The binder covers a surface of two helices and the short turn between them, along with the edge of a neighboring helix, on a LysR-family regulatory helix-turn-helix protein from Alphaproteobacteria. Leucines and a tyrosine offer nonpolar footholds there, amid polar side chains and exposed backbone. Every structure and binding effect described here is computed, not measured.

Target sequence: MKMSRQFPLNALRVFEAVARLSSFTRAGEELGLTQTAVSYQIKLLEENIGEPLFLRRPRQITLTETGERLLPKVAQGFDLLGEAVGAARGAHRAKSLSCTQRPRLRSNG

Starting minibinder, 64 residues: PPLSPEENAREARIIRQAIAETARQSGDPETQRLADEALRKYRRAKDLRPAFIRVTNLYLDKRQ

A model of the two together, with the target as the first chain:
């Protein structure tokens, strides 16, 4: 991890969305950010990592080799974090309700 | 290598625009105050970069 002070969680969210949607604009729409803010978050993430993650082709969004390696790890990381929080909330609610816990509910994503 | 004066000015302009746009979309007074302080206090891209991250993080945190 190349973070000096803090894990760049929101920059990685932005990266994942841009890569998945192949569009800075659509990623911004999903996240509530302008295309300018999205583009600059990516630039700062690339600077933090020390390598570009997207190729400099404005007509088409293409991942670099580093971006292709990073994307699945980032996506899986967010899935795991979401599952962990969901399980914690489910355990709290199940304790309150006295019965049902459904461990496999999170596997449909 | 360090940015040329022209590159720095262009990047700073982009960052300032991104900060201002994010604050306006937020509608949140705290995010807007943080953005305004950054835009008043910082001029160079290297100083605006961490401010952009702070403003954007606050904005995204409030959207959750």
């Amino acid at each position: 991890m190349k973070m000096s002070r803090q894990f760049p969680l929101n920059a990685l969210r932005v990266f994942e969305a841009v890569a998945r949607l192949s569009s800075f604009t659509r990623a911004g729409e999903e996240l509530g950010l302008t295309q300018t803010a999205v583009s600059y978050q990516i630039k700062l993430l690339e600077e933090n990592i020390g390598e570009p993650l997207f190729l400099r082709r404005p007509r088409q969004i293409t991942l670099t080799e580093t971006g292709e390696r990073l994307l699945p790890k980032v996506a899986q990381g967010f899935d795991l974090l979401g599952e962990a929080v969901g399980a914690a909330r489910g355990a709290h609610r199940a304790k309150s309700l006295s019965c049902t816990q459904r461990p496999r509910l999170r596997s449909n994503g | 290598p360090p940015l040329s004066p022209e590159e720095n000015a262009r990047e700073a302009r982009i960052i300032r625009q991104a900060i201002a746009e994010t604050a306006r979309q937020s509608g949140d007074p705290e995010t807007q105050r943080l953005a305004d302080e950054a835009l008043r206090k910082y001029r160079r891209a290297k100083d605006l970069r961490p401010a952009f991250i702070r403003v954007t993080n606050l904005y995204l945190d409030k959207r959750q």

The binder's third helix supplies most of the starting interface, running from target Y40 and L44 to the turn at target G32 and L33. Its first helix lies alongside, against target T34, A37 and Y40. Each candidate is made from the best design so far and compared with it.

With R10E/A18L/R44S, predicted binding is sharply reduced. Binder R10 and R44 have no stable target contacts, while A18, in the first helix, sits against target A37. Leucine may be too large for that spot, but the candidate cannot be placed reliably, and the loss of two positive charges could also matter.

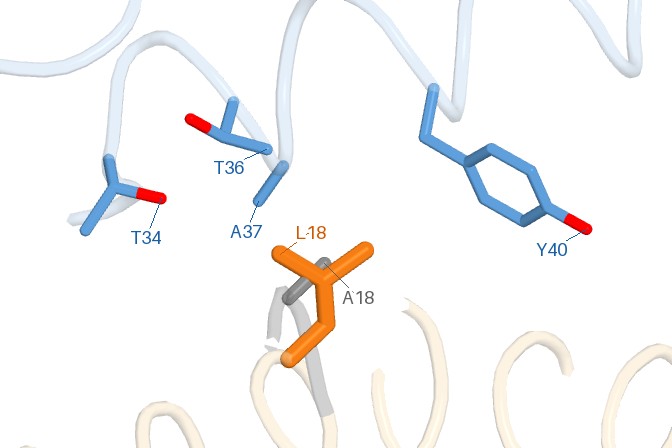
A18L beside target T34, T36, A37 and Y40, with the old side chain gray, the new one orange and target residues blue. Only one of the repeated predictions is pictured each time, with dashes for its possible hydrogen bonds; only those that persist from model to model count as bonds in the text.

E11D/R49L is strongly disfavored by the calculation. Binder E11 and R49 both hydrogen-bond to target Y40, and R49 also forms a salt bridge with target E47. Aspartate has less reach and leucine can make neither polar interaction, which may be why no dependable complex emerges.

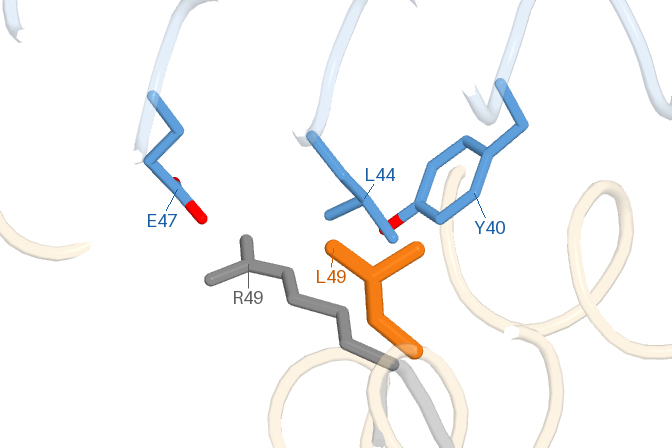
R49L laid onto the earlier pose, near target Y40, L44 and E47.

Predicted affinity decreases steeply for Q17E/F52R/N57K. Binder Q17 only grazes target T36, but in the third helix F52 nestles among target A37, Y40, Q41 and L44, and N57 hydrogen-bonds to target N10. The new binding mode is uncertain, though putting a charge into the largely nonpolar site of F52 is a plausible cost.

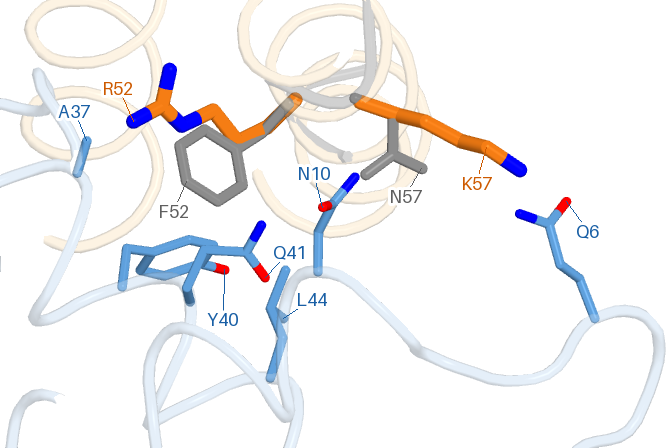
F52R and N57K laid onto the earlier pose, with target N10, A37, Y40, Q41 and L44.

F52M/Y59L greatly reduces predicted binding. Two rings leave the third helix, including binder Y59, which rests on target G32 and L33 and hydrogen-bonds to the G32 backbone. A leucine side chain cannot supply that bond, but without a trustworthy model of the complex the two swaps are hard to disentangle.

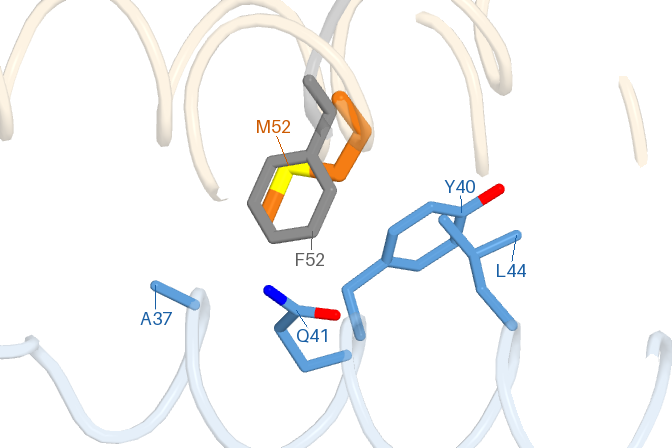
F52M superimposed on the earlier pose, among target A37, Y40, Q41 and L44.

The calculation heavily disfavors T56D/N57E/R63M. Along the third helix, binder T56 touches target L33, N57 bonds to target N10, and R63 bonds to the backbone of target L31. The candidate has no well-defined placement; a carboxylate beside a leucine and the loss of arginine's hydrogen-bond donors could both contribute.

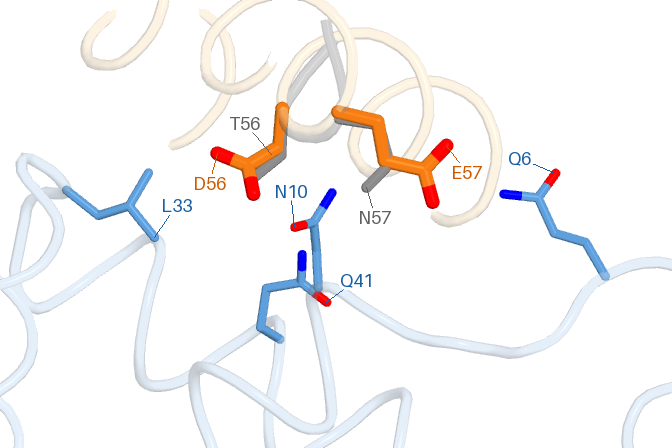
T56D and N57E laid onto the earlier pose, near target Q6, N10, L33 and Q41.

For E11D/E21R/F52L, predicted affinity decreases. The swaps alter binder E11 and E21, which hydrogen-bond to target Y40 and T34 respectively, and shrink the hydrophobic side chain at 52. The resulting complex is too uncertain to show which change is responsible.

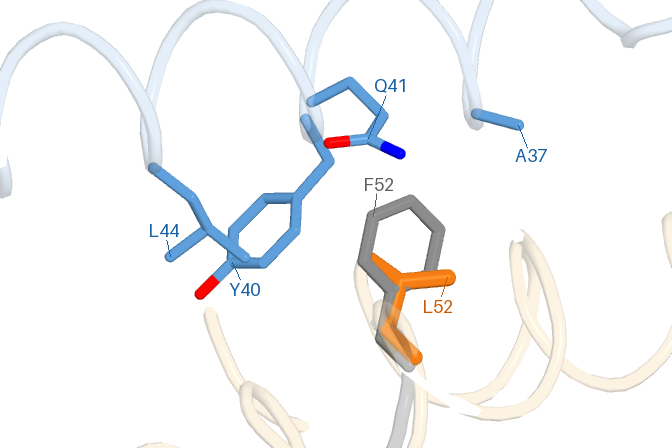
F52L superimposed on the earlier pose, with target A37, Y40, Q41 and L44.

With P2N/E21K/Q64F, predicted binding is improved, and this becomes the best design so far. At the binder's C-terminus, Q64 hardly reaches target R13, whereas F64 lies against target R13 and L31 and makes a backbone-to-backbone hydrogen bond with target N108. Binder K21 still touches target T34 but lacks glutamate's hydrogen bond, and position 2 stays out of contact. Elsewhere, binder F52 gains target T36 and N57 bonds to target Q41, while A18 leaves target A37 and R49 loses its bond to target Y40 and its contact with L44. A ring covering the leucine and arginine's aliphatic stem is an attractive explanation, although Q64F is not tested alone.

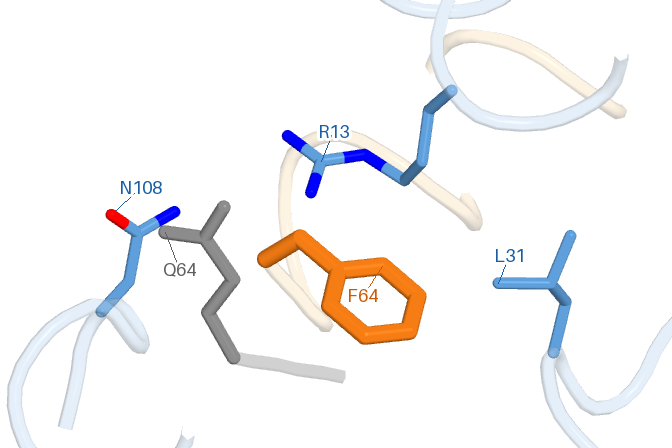
Q64F with target R13, L31 and N108.

R63L/F64I brings a large decrease in predicted affinity. It removes both the binder arginine that bonds to the backbone of target L31 and the ring that covers target R13 and L31. No reliable arrangement is found, suggesting that hydrophobicity alone is not enough at this end of the binder.

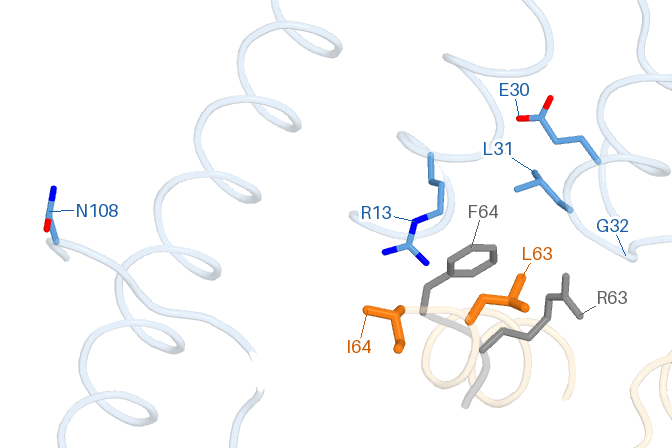
R63L and F64I near target R13, E30, L31, G32 and N108.

Predicted binding is much reduced by T56I/F64Q. Binder T56, now against target Q41, becomes bulkier and loses its hydroxyl, while position 64 reverts to the glutamine that made little contact before. Either could explain why the candidate cannot be positioned with confidence.

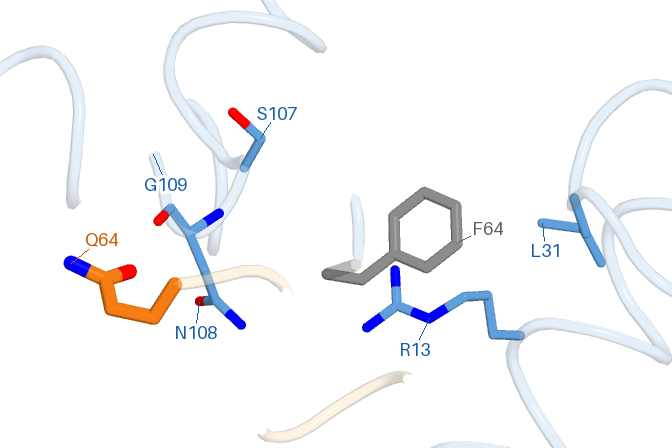
F64Q laid onto the earlier pose, near target R13, L31 and N108.

F52L on its own is strongly favored by the calculation and is carried forward. Binder F52 contacts target T36, A37 and Y40, and leucine keeps A37 and Y40. Nearby, binder I53 gains target Y40 and T56 regains target L33, although R63 loses its bond to target L31. The smaller side chain probably lets the third helix settle more comfortably while keeping the patch covered. This same swap was part of the disfavored E11D/E21R/F52L, so its companions or the earlier background apparently masked its value.

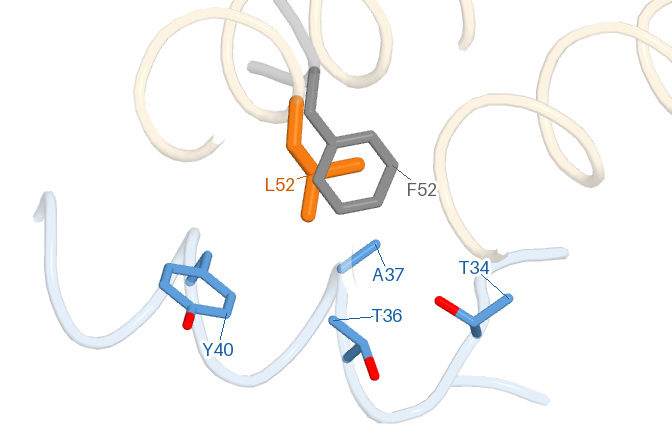
F52L with target T34, T36, A37 and Y40.

With R63L alone, predicted affinity decreases sharply. Binder position 63 only brushes target L31 before and after, so the local contacts do not explain the result. Farther along the interface, binder I53 loses target Y40 and L44, hinting that the helix sits differently.

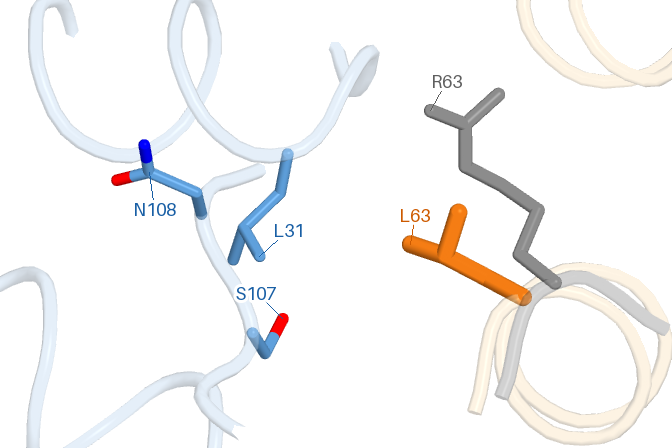
R63L beside target L31, S107 and N108.

I15W/I53W/F64W leaves predicted binding greatly reduced. Binder I15 and I53 both lean on target Y40, with I53 also meeting target Q41 and L44, and F64 covers target R13 and L31. Three tryptophans may overcrowd these already occupied sites, though there is no credible pose to confirm it.

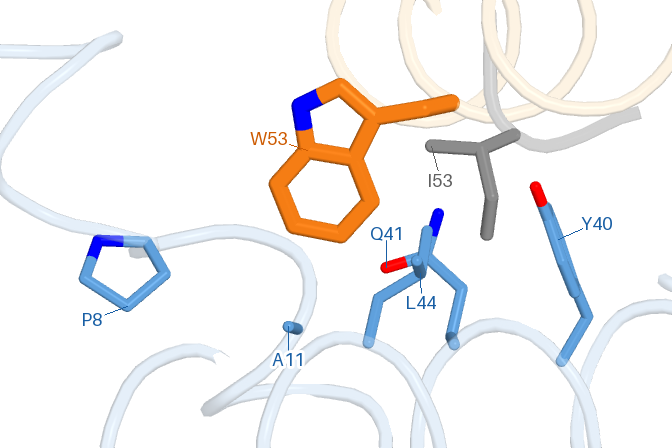
I53W among target P8, A11, Y40, Q41 and L44.

The calculation strongly disfavors E11F/Q25Y/T56K. Binder E11 gives up the group that bonds to target Y40, Q25 scarcely touches target G32 to begin with, and T56 lies between target L33 and Q41. A long, charged lysine may fit poorly in that space, but the placement is unresolved and the blame may be shared.

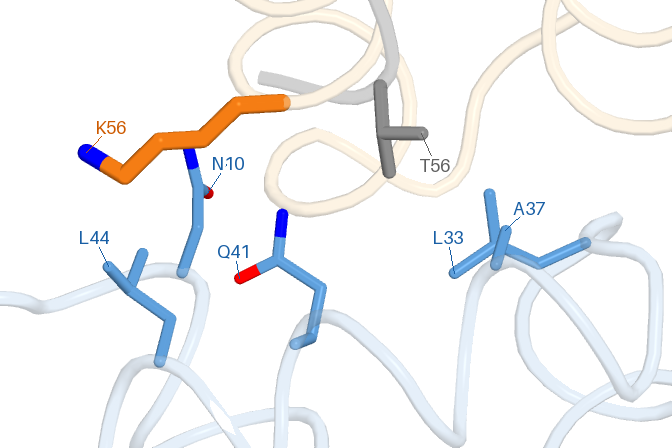
T56K laid onto the earlier pose, with target N10, L33, A37, Q41 and L44.

Predicted affinity decreases markedly with I15L/L52F/F64Q. The candidate reshapes binder I15 against target Y40, restores the larger ring beside target A37 and Y40, and removes the ring at target R13 and L31. It yields no convincing complex. Given the single swap at 52, that reversal probably accounts for part of the loss.

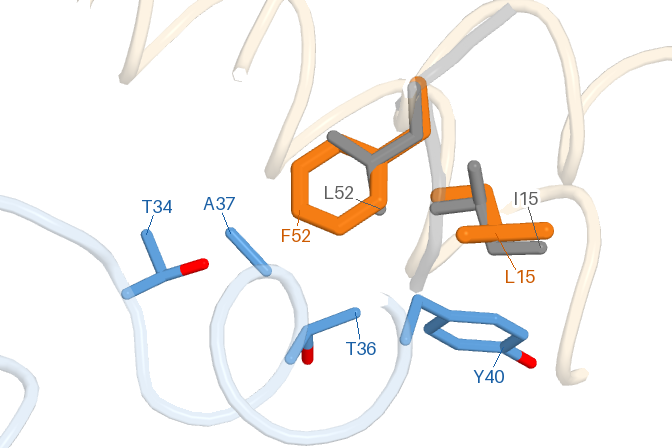
L52F and I15L superimposed on the earlier pose, near target T34, T36, A37 and Y40.

E11Q/I53L/F64L is heavily disfavored by the calculation. Binder Q11 only skims target Y40 where glutamate made a hydrogen bond, L53 keeps target Y40 and Q41 but loses L44, and L64 keeps target R13 but loses L31. Binder R63 recovers its bond to the target L31 backbone, yet the losses from three conservative swaps seem to outweigh it.

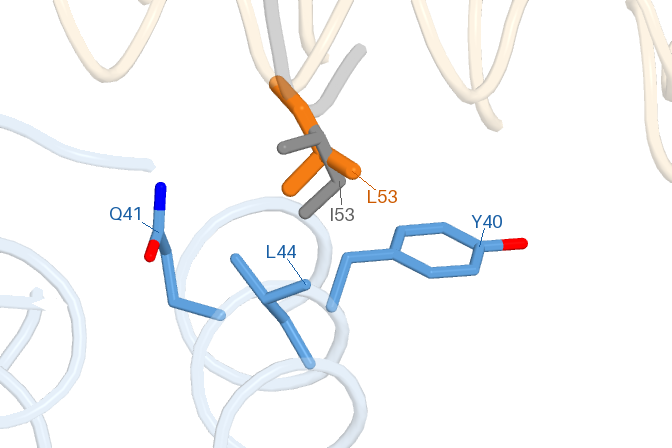
I53L with target Y40, Q41 and L44.

F64E reduces predicted binding. The binder's new glutamate stays against target R13 and forms a salt bridge with it, and binder R63 bonds to the target L31 backbone, but the ring's packing against L31 is gone. An exposed ion pair, competing with water, is apparently worth less here than nonpolar coverage.

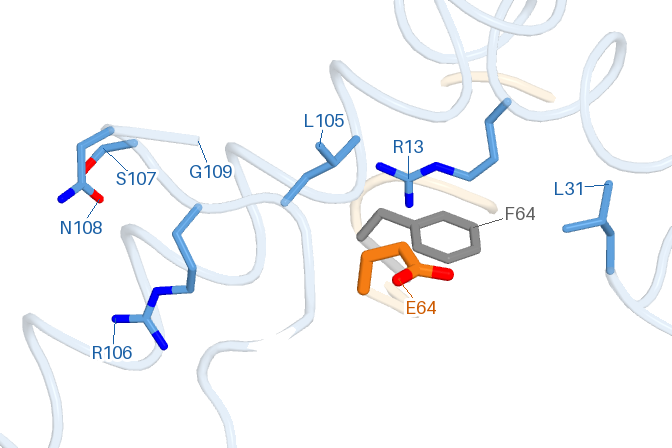
F64E near target R13, L31 and the stretch from L105 to G109.

For A18S/T31I, predicted affinity increases, and both swaps are kept. Binder A18 by now rests against target T34 and T36; serine preserves those contacts and adds a hydrogen bond to T34. Binder position 31, in the second helix, has no lasting target contact either way, and binder I53 loses target Y40. A hydroxyl added with little bulk is the likelier source of the gain, but an indirect effect of T31I cannot be excluded.

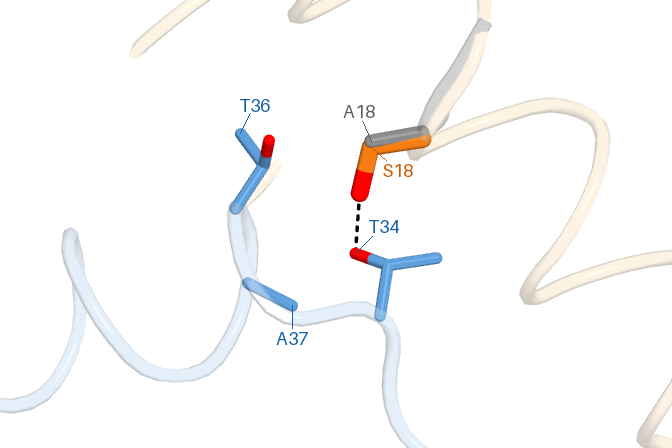
A18S with target T34, T36 and A37.

With T56Y, predicted binding is severely reduced. Binder T56 fits between target L33 and Q41, and with tyrosine there the complex is no longer modelled with confidence. The site probably lacks room for a large ring.

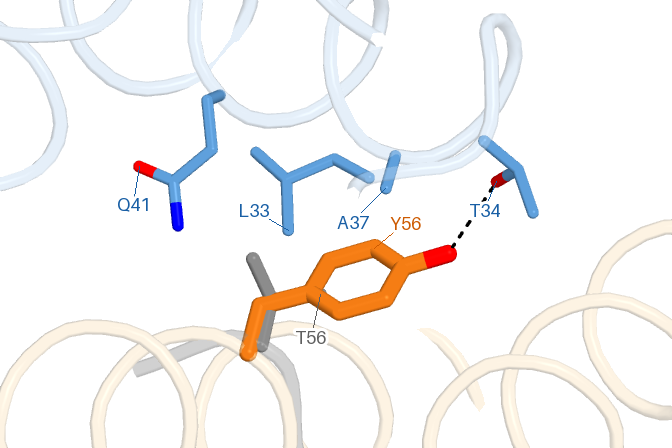
T56Y among target L33, T34, A37 and Q41.

The best design overall carries P2N/A18S/E21K/T31I/F52L/Q64F. Its predicted binding is greatly improved over the start, and its interface is modelled with confidence.

Final sequence: PNLSPEENAREARIIRQSIAKTARQSGDPEIQRLADEALRKYRRAKDLRPALIRVTNLYLDKRF

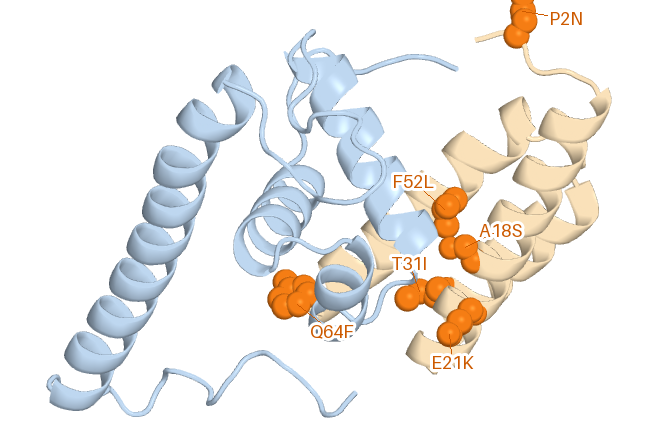
The whole final complex, with the target pale blue, the binder pale orange and side chains that differ from the start as orange spheres.

For this target, the predictions favor a third helix with compact side chains at its center. Binder position 52, against target T36, A37 and Y40, does better with leucine than phenylalanine, the clearest gain from a single swap. Binder I53 reaches target L44, and a small, neutral T56 fits between target L33 and Q41. Around these, binder N57 and D61 hydrogen-bond to target N10, L60 covers target N10 and L33, and Y59 and R63 bond to the target backbone from E30 to G32. Of this surrounding group, only R63 is tested alone, and arginine is much preferred to leucine. At binder position 64, the calculation favors a phenylalanine spanning target R13 and L31.

On the binder's first helix, the favored design keeps E11 and I15 against target Y40, which R49 also touches from the third helix, and sets a small hydrogen-bonding S18 and the chain of K21 against target T34. These preferences are less certain because they come from combined swaps. The predictions argue against bulk at binder 56, losing the arginine at 63, and trading the ring at 64 for a salt bridge. More tentatively, they discourage charge at 52 or 56, large side chains at 15, 18 or 53, and giving up the hydrogen bond from binder E11 to target Y40.